Design review of a minibinder against an archaeal KaiC-like protein

The target is a KaiC-like domain-containing protein from Archaea, and the sequence used here may be just one domain of it.

Target sequence: MSLRMSRSDDMASGIPAVDSAVHLAVESGCGGTTFALQQARMVLEGDGRVVWVCFQQPDPDRFSQLFGVLPPATLARFHRLVAGELMSQGIDSARELADSMSSIQLIVVDDWTPVTGHVSAMTLASVAALAGSDFADRGGILLVSAAYSDASGKRVGGGLKARGENRLSEFGFSTWWLQTDESGVGRRRVRVGEEEIALRLETEGFEKS

The starting design is a 68-residue minibinder: MRTKEEIIKRLINYLKNRGGVPEEELEELSLSALIELLLFTGMTPEQVKKFVEEGIDPEEYAKKYIKQ

A model of the two together, with the target as the first chain:
């Protein structure tokens, strides 16, 4: 207990906490999975449970860097499903579990849609059901995907778009943007609504600059 | 062949021994939620089906044949 921190106390790094429906659109190389693991770590350290659905496992080195210091009992509250091509089913499973287990405070869906091609209609339906679930009224939902260029190339908002952004907005998601920052190597920015927060990428995750 | 109650008991016994979720919380879960939780232990859908229908624990099976 002496090493435990609440979610509000865990804001010492200064990164915004995901406590509602958020779609994180990530410019290539900016650390979307790191940001998501850090969100999960904040919940775990606050005695919550995390449900993590992903297309592929996070980088083992990055996982170890962020989670390796956590006690086994804390790590046991991290529930991971590598869904791969069964992403729609994985999201449905996460929703069912979170609706049944009040201790779950965050659902992460990492790489929720393919890098190329259209977003699957089945996956969008599962995301809509998750956004409309009882869990959505009380917990955080974090979808992570790569930002992309329109078919015509560079566009507004730094020339990048978020996959499924219009549909996700209809479902109640806010889009956050994780992008490079011109101030230097390892520097990033996360845009939350009208606010931009400068970040520094460290071994143990992002810190507000 | 197995009753819903027998399946639930098997799921709870398996899950409580793996840690992570206290038995009292497992006892509040529906059968469907318990089955979903098996997927999050790393079982494939096929392994979940075999465990639910036949009681085949993939880790016990693997220990018997792979470590020899």
């Amino acid at each position: 207990m002496s090493l435990r921190m609440s979610r509000s106390d865990d804001m010492a790094s200064g990164i915004p906490a995901v406590d509602s429906a958020v779609h994180l659109a990530v410019e290539s190389g900016c650390g979307g999975t790191t940001f998501a693991l850090q969100q999960a770590r904040m919940v775990l350290e606050g005695d919550g449970r995390v449900v993590w659905v992903c297309f592929q496992q996070p980088d083992p080195d990055r996982f170890s860097q962020l989670f390796g210091v956590l006690p086994p009992a804390t790590l046991a509250r991290f529930h991971r499903l590598v869904a791969g091509e069964l992403m729609s089913q994985g999201i449905d499973s996460a929703r069912e579990l979170a609706d049944s287990m009040s201790s779950i405070q965050l659902i992460v869906v990492d790489d929720w849609t393919p890098v190329t091609g259209h977003v699957s209609a089945m996956t969008l339906a599962s995301v809509a059901a998750l956004a409309g679930s009882d869990f959505a009224d009380r917990g955080g939902i974090l979808l992570v995907s790569a930002a992309y260029s329109d078919a015509s190339g560079k566009r507004v908002g730094g020339g990048l778009k978020a996959r499924g952004e219009n549909r996700l907005s209809e479902f109640g998601f806010s889009t956050w943007w994780l992008q490079t920052d011109e101030s230097g190597v390892g520097r990033r920015r996360v845009r939350v609504g009208e606010e931009e927060i400068a970040l520094r990428l460290e071994t143990e995750g992002f810190e507000k600059s | 062949m197995r009753t819903k109650e027998e399946i639930i008991k098997r799921l709870i016994n398996y899950l409580k021994n793996r840690g992570g979720v206290p038995e009292e919380e497992l006892e509040e879960l529906s059968l469907s939620a318990l089955i979903e939780l098996l997927l999050f232990t790393g079982m494939t859908p096929e392994q979940v089906k075999k465990f639910v229908e036949e009681g085949i624990d993939p880790e016990e099976y693997a220990k018997k044949y792979i470590k020899q």

The site lies where strand and helix meet on the target. The strands contribute Arg49, Val51, Val53, His79, Arg80 and Leu81, a neighboring helix contributes Ser93, Ala94, Glu96, Leu97 and Ser100, and the following loop adds Met101 and Ser103. The binder approaches with its third helix, through Ser32, Glu36, Leu37 and Phe40, and with the preceding stretch, through Gly20, Val21, Glu25 and Leu29.

All structures and binding effects here come from prediction, so they are presumably reasonable guesses, but none has been measured. Each mutant is made from the current lead, at first the starting design, and compared with it.

1. The Ala33His mutant is predicted to bind the target less tightly than the current lead. Ala33 sits in the binder's third helix, where its methyl group just grazes the target's Glu96, Leu97 and Ser100. With histidine there, the complex cannot be placed with confidence, so there are no new contacts to inspect. A plausible inference is that the two helices pass too closely to admit a ring. Alanine stays.

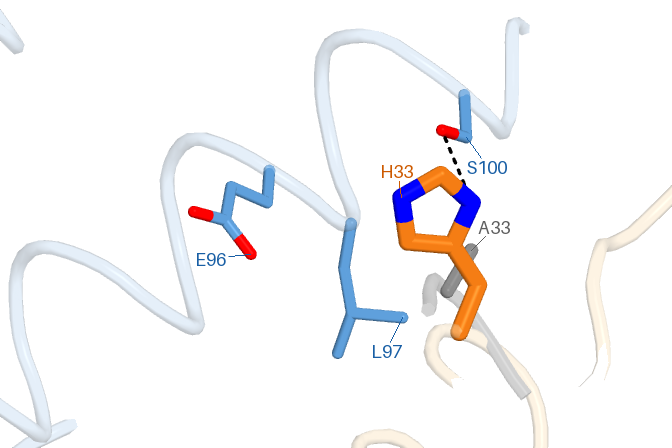
Ala33His near the target's Glu96, Leu97 and Ser100, with the old side chain in gray, the new one in orange and target residues in blue. Only one of the repeated predictions is pictured each time, with dashes for its possible hydrogen bonds; the description keeps to bonds found in a majority of the models.

2. For the binder carrying Ala33Glu, predicted association with the target is strongly disfavored relative to the current lead. Again no reliable arrangement of the two proteins emerges. Glutamate is more flexible than histidine but still much larger than alanine, and it would bring a negative charge toward the target's Glu96. Crowding could account for both results, with repulsion perhaps adding to this one. The mutation is dropped.

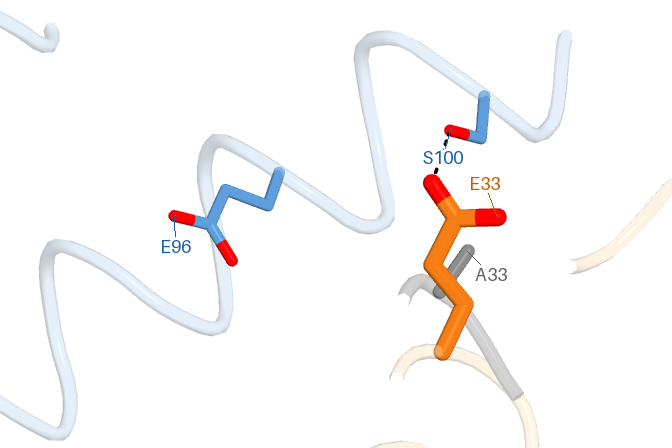
Ala33Glu, shown with the target's Glu96 and Ser100.

3. In terms of predicted binding, Leu29Gly is a large step backward from the current lead. Leu29 lies in the binder loop just before the third helix and rests against the target's Ser100 and Met101. The glycine mutant has no well-defined binding mode. Glycine removes the nonpolar surface that meets the methionine and also frees the backbone, so lost packing, a looser loop or both may be responsible. Leucine is retained.

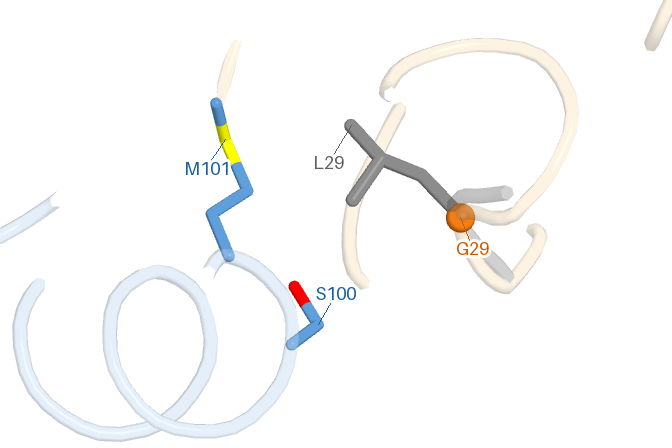
Leu29Gly, shown with the target's Ser100 and Met101.

4. The Phe40Thr mutant is expected to bind less tightly than the current lead. From the binder's third helix, Phe40 reaches between the target's strands and helix, touching Val51, Val53, His79, Arg80 and Leu81 on one side and Ser93, Ala94 and Leu97 on the other. Threonine keeps only His79 and Leu81. Its short, partly polar side chain apparently leaves most of this largely hydrophobic pocket empty, and it is not adopted.

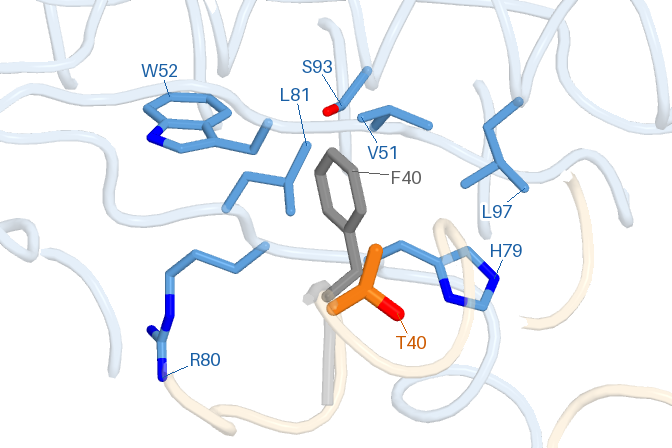
Phe40Thr amid target residues including Val51, His79, Leu81, Ser93 and Leu97.

5. With Phe40Val, modelled association is strongly disfavored relative to the current lead. The broad contact of the phenyl ring gives way to a complex whose geometry is uncertain. Valine is nonpolar but about the size of threonine, which suggests that hydrophobicity without reach is not enough in this pocket. The contacts do not explain why valine fares worse than threonine. Phenylalanine remains.

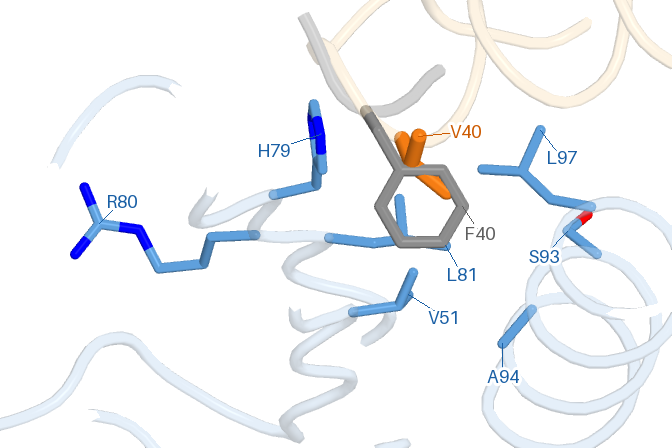
Phe40Val amid target residues including Val51, His79, Leu81, Ala94 and Leu97.

6. For predicted binding, Phe40Trp is a step backward from the current lead. Tryptophan preserves aromatic character and adds bulk, yet this mutant also lacks a dependable docked structure. Taken with the smaller replacements, the result suggests a pocket that fits a phenyl ring closely and has trouble accepting the wider indole. The lead is unchanged.

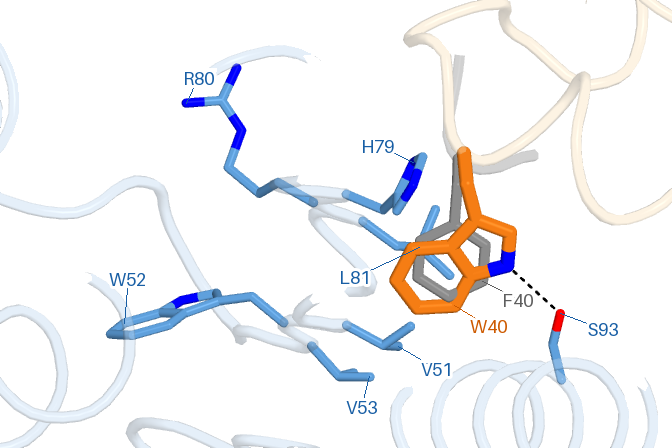
Phe40Trp amid target residues including Val51, Trp52, Val53, His79 and Leu81.

7. The Glu36Lys mutant is predicted to bind much more tightly than the current lead. Glu36, in the binder's third helix, hydrogen bonds to the target's Ser93 and lies against both Ser93 and Glu96. Lysine gives up the hydrogen bond but keeps the packing against both. The likely benefit is electrostatic: a negative charge beside the target's Glu96 becomes a positive one, although no steady salt bridge appears in this mutant. Relieving repulsion can apparently be worth more than a hydrogen bond. This mutant becomes the current lead, and Lys36 is carried forward.

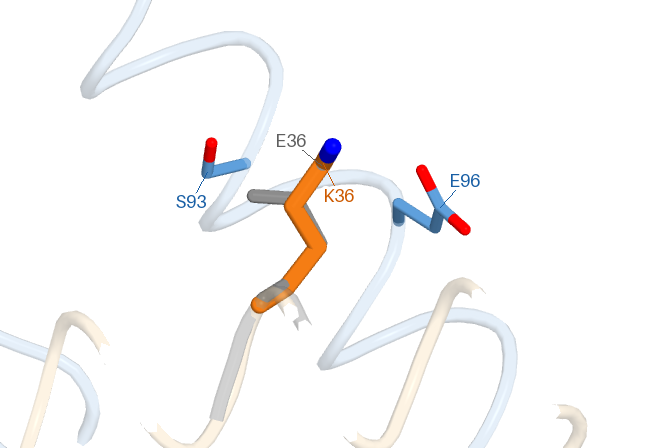
Glu36Lys, shown with the target's Ser93 and Glu96.

8. For the binder carrying Ser32Lys, computed association is disfavored relative to the current lead. Ser32, a helical turn before Lys36 on the binder, hydrogen bonds to the target's Glu96. Lysine instead lies along Glu96 and forms a salt bridge with it. These contacts look attractive and do not explain the loss. One possibility is that the new ion pair does not repay the cost of ordering a long side chain and giving up a short hydrogen bond. Serine is kept.

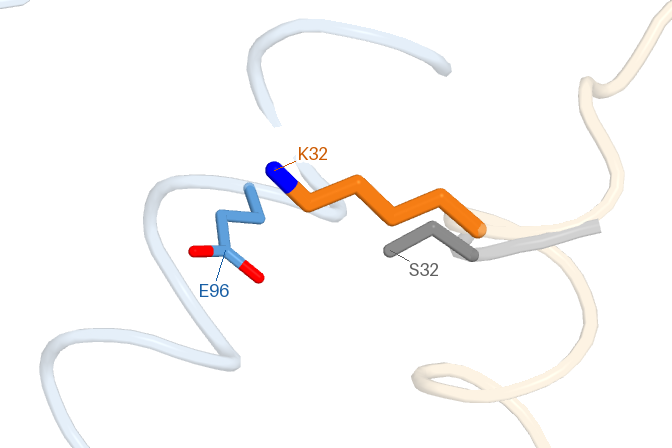
Ser32Lys, shown with the target's Glu96.

9. In terms of expected binding, Ser32Phe is a setback from the current lead. The ring leans on the target's Glu96 but cannot replace serine's hydrogen bond, and the binder's Lys36 no longer packs against that glutamate. A bulky nonpolar group seems a poor partner for the carboxylate and may also disturb the neighboring lysine. The mutation is discarded.

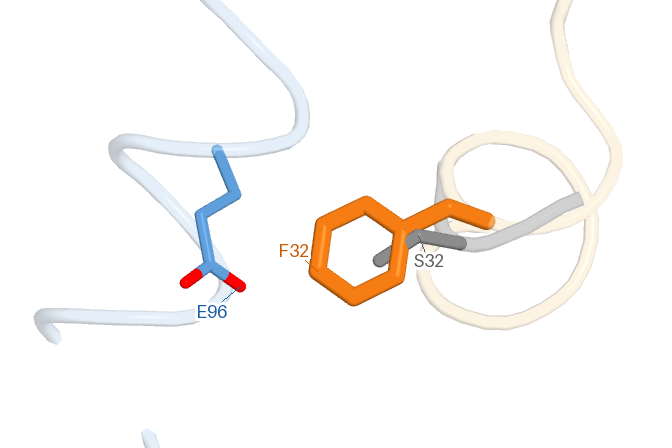
Ser32Phe, shown with the target's Glu96.

10. The Arg2Lys mutant should, by prediction, bind about as well as the current lead. Position 2 is in the loop at the binder's N-terminus, and neither side chain makes lasting contact with the target. Exchanging one positive residue for another away from the interface gives little reason for a change. The lead keeps Arg2.

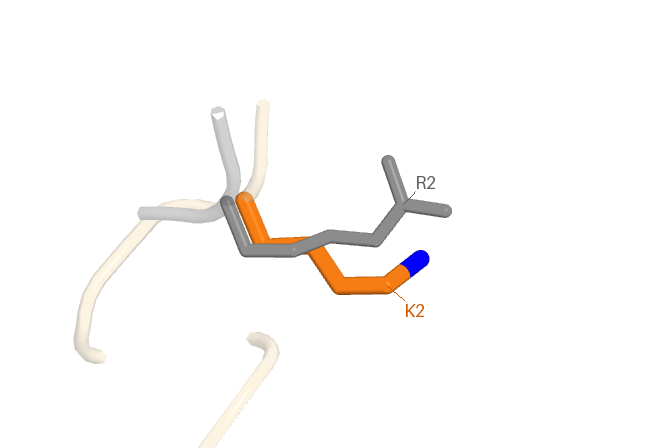
Arg2Lys, with no target residue close enough to be drawn.

11. With Ser32Ala, predicted association is disfavored relative to the current lead. Alanine amounts to serine without its hydroxyl, and both the hydrogen bond to the target's Glu96 and any steady contact from this position disappear. The binder's Lys36 also loses its packing on Glu96, as it does with phenylalanine. Small size alone is therefore insufficient, and the polar contact may help hold the glutamate where Lys36 can meet it. Serine stays.

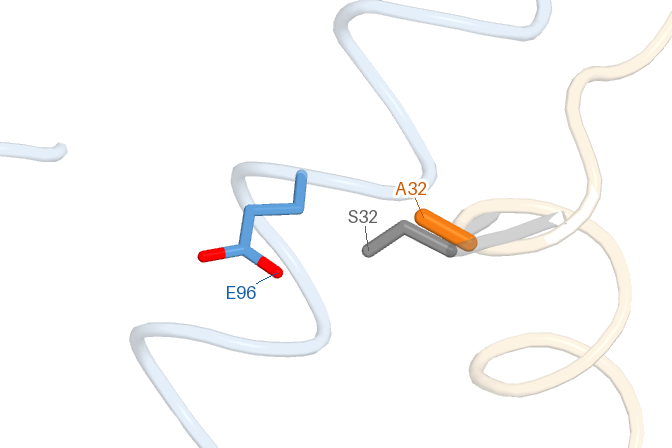
Ser32Ala, shown with the target's Glu96.

12. In terms of modelled binding, Asn13Lys is neither a gain nor a loss relative to the current lead. This position in the binder's first helix has no persistent contact with the target before or after the mutation. Added positive charge seems to do little without a partner nearby, and the mutation is not carried forward.

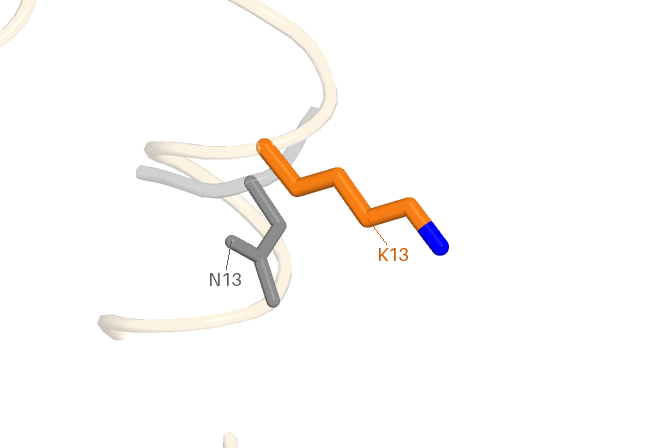
Asn13Lys, with no target residue near enough to appear.

13. The Leu39Val mutant is expected to bind far less tightly than the current lead. Leu39, next to Phe40 in the binder's third helix, only brushes the target's Leu81 and Ser93. Valine packs against Leu81, but the hydrogen bond from the binder's Ser32 to the target's Glu96 is lost about two turns away. The local contacts hardly explain so large a drop. Valine branches close to the backbone and suits helices less well than leucine, so it may alter the shape or seating of the whole helix. Leucine is retained.

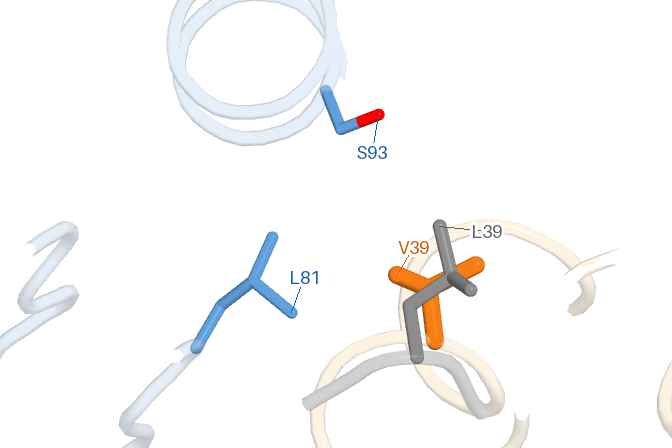
Leu39Val, shown with the target's Leu81 and Ser93.

14. For the binder carrying Ser32Arg, predicted association is on par with the current lead. Serine's hydrogen bond to the target's Glu96 is replaced by a salt bridge. Lysine also forms one yet loses ground, so positive charge alone does not decide the result. Arginine's guanidinium group is well shaped to donate hydrogen bonds to a carboxylate, which may offset the cost of its length. With no clear gain, the lead keeps serine.

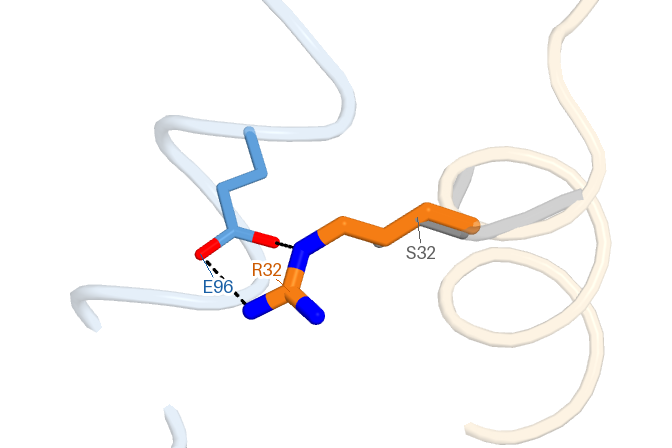
Ser32Arg, shown with the target's Glu96.

15. For computed binding, Phe40Ala is a large step backward from the current lead. Cutting the binder's ring down to a methyl group leaves no trustworthy model of the complex. Presumably the pocket between the target's strands and helix is left unfilled, and even with Lys36 present the remaining contacts cannot compensate. Phe40 stays.

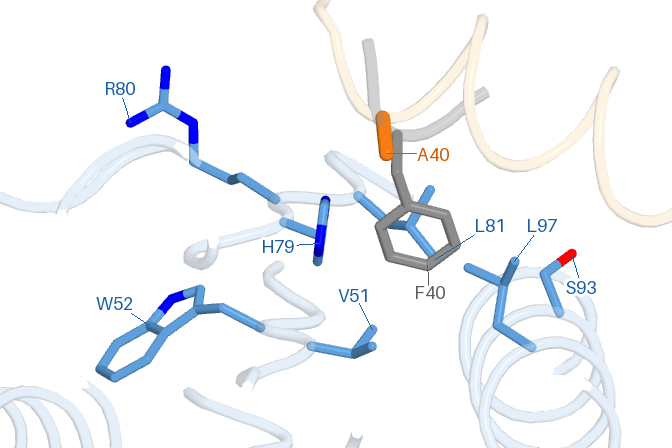
Phe40Ala amid target residues including Val51, His79, Leu81, Ser93 and Leu97.

16. The Ala33Lys mutant is predicted to bind much less tightly than the current lead. Where alanine barely meets the target helix, lysine packs against Glu96 and Ser100 and hydrogen bonds to Ser100, while the binder's Glu25 gains contact with the target's Met101. However, the hydrogen bond between the binder's Ser32 and Glu96 disappears. The new contacts may reflect a binder pushed out of its preferred seat. Histidine, glutamate and lysine all lose ground here despite their different charges, which points to size as the shared problem. Alanine is kept.

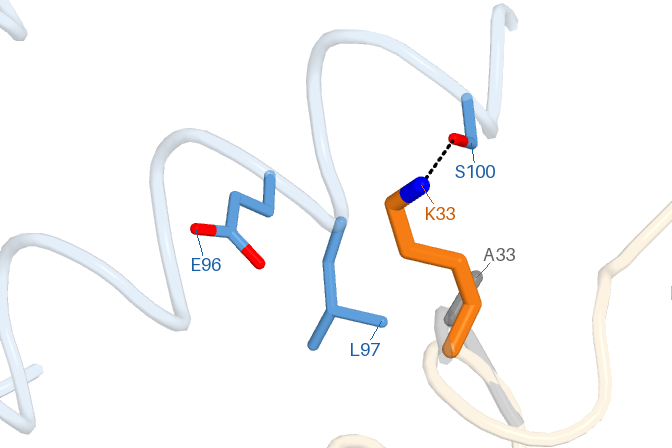
Ala33Lys, shown with the target's Glu96, Leu97 and Ser100.

17. With Ser32Asn, predicted association is favored over the current lead. Asparagine preserves the hydrogen bond to the target's Glu96. Nearby, the binder's Ser30 gains a backbone hydrogen bond to the target's Ser100, and the binder's Ala33 now packs against Leu97. The amide, a little longer than serine's side chain, may reach the glutamate in a geometry that lets this end of the helix settle more snugly. This mutant becomes the current lead, carrying Asn32 with Lys36.

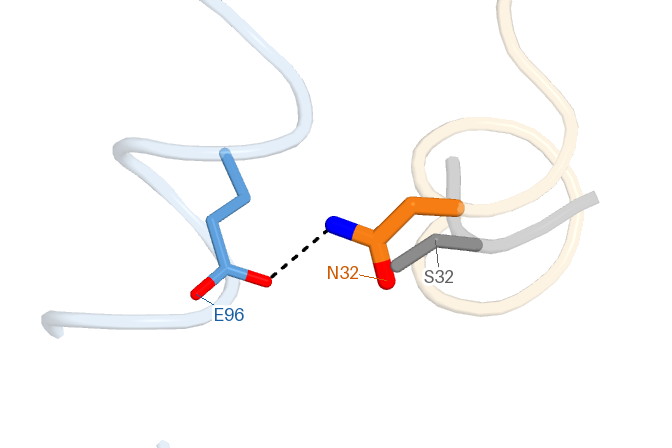
Ser32Asn, shown with the target's Glu96.

18. In terms of expected binding, Gln47Glu is a step backward from the current lead. The position lies in the binder's fourth helix, and neither residue holds a contact with the target, so the contacts offer no explanation. The added negative charge might act at a distance or affect the binder's own fold. Glutamine remains.

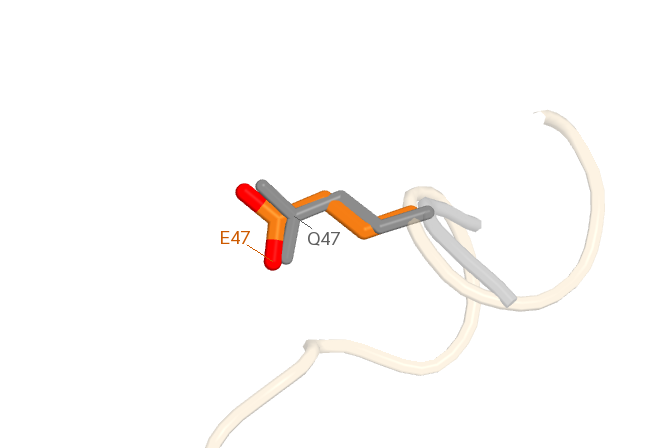
Gln47Glu, with no target residue within drawing range.

The best design overall is the lead from mutant 17, which carries Ser32Asn and Glu36Lys: MRTKEEIIKRLINYLKNRGGVPEEELEELSLNALIKLLLFTGMTPEQVKKFVEEGIDPEEYAKKYIKQ

It is predicted to bind far better than the starting design, and its interface is modelled with confidence. In this complex the binder's Lys36 forms a salt bridge with the target's Glu96 while Asn32 hydrogen bonds to the same residue.

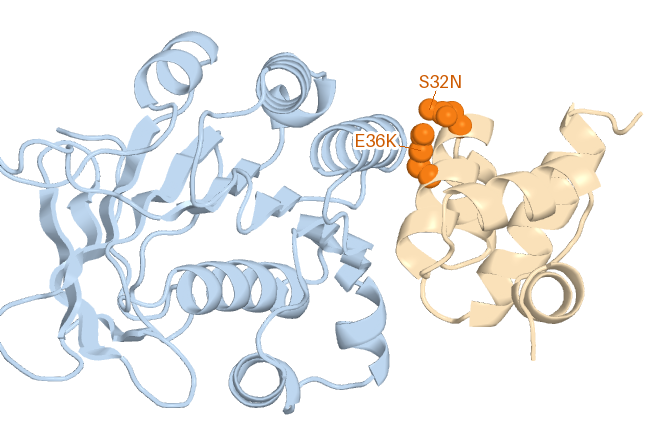
The whole final complex, with the target in pale blue, the binder in pale orange and the changed side chains, Asn32 and Lys36, as orange spheres.

The predictions favor a binder that fills the target's pocket around Val51, Val53, Leu81 and Leu97 with phenylalanine at position 40, since both smaller and larger replacements lose ground. Beside the target's Glu96, they favor lysine over glutamate at binder position 36 and a compact hydrogen bond donor at 32, where asparagine does best, serine and arginine come next, and lysine, alanine and phenylalanine trail. They favor keeping binder position 33 as small as alanine and retaining leucine at 29, against the target's Met101, and at 39, despite its light contact.

The modelled interface also includes the binder's Leu37 against Leu97, its Gly20 and Val21 at Arg49, and its Glu25 paired with Arg49 and Ser103, though none of these positions is tested by mutation. Changes away from the interface bring no predicted gain. What the predictions suggest avoiding is negative charge facing the target's Glu96, extra bulk at binder position 33, and any trimming of the binder's Leu29, Leu39 or Phe40.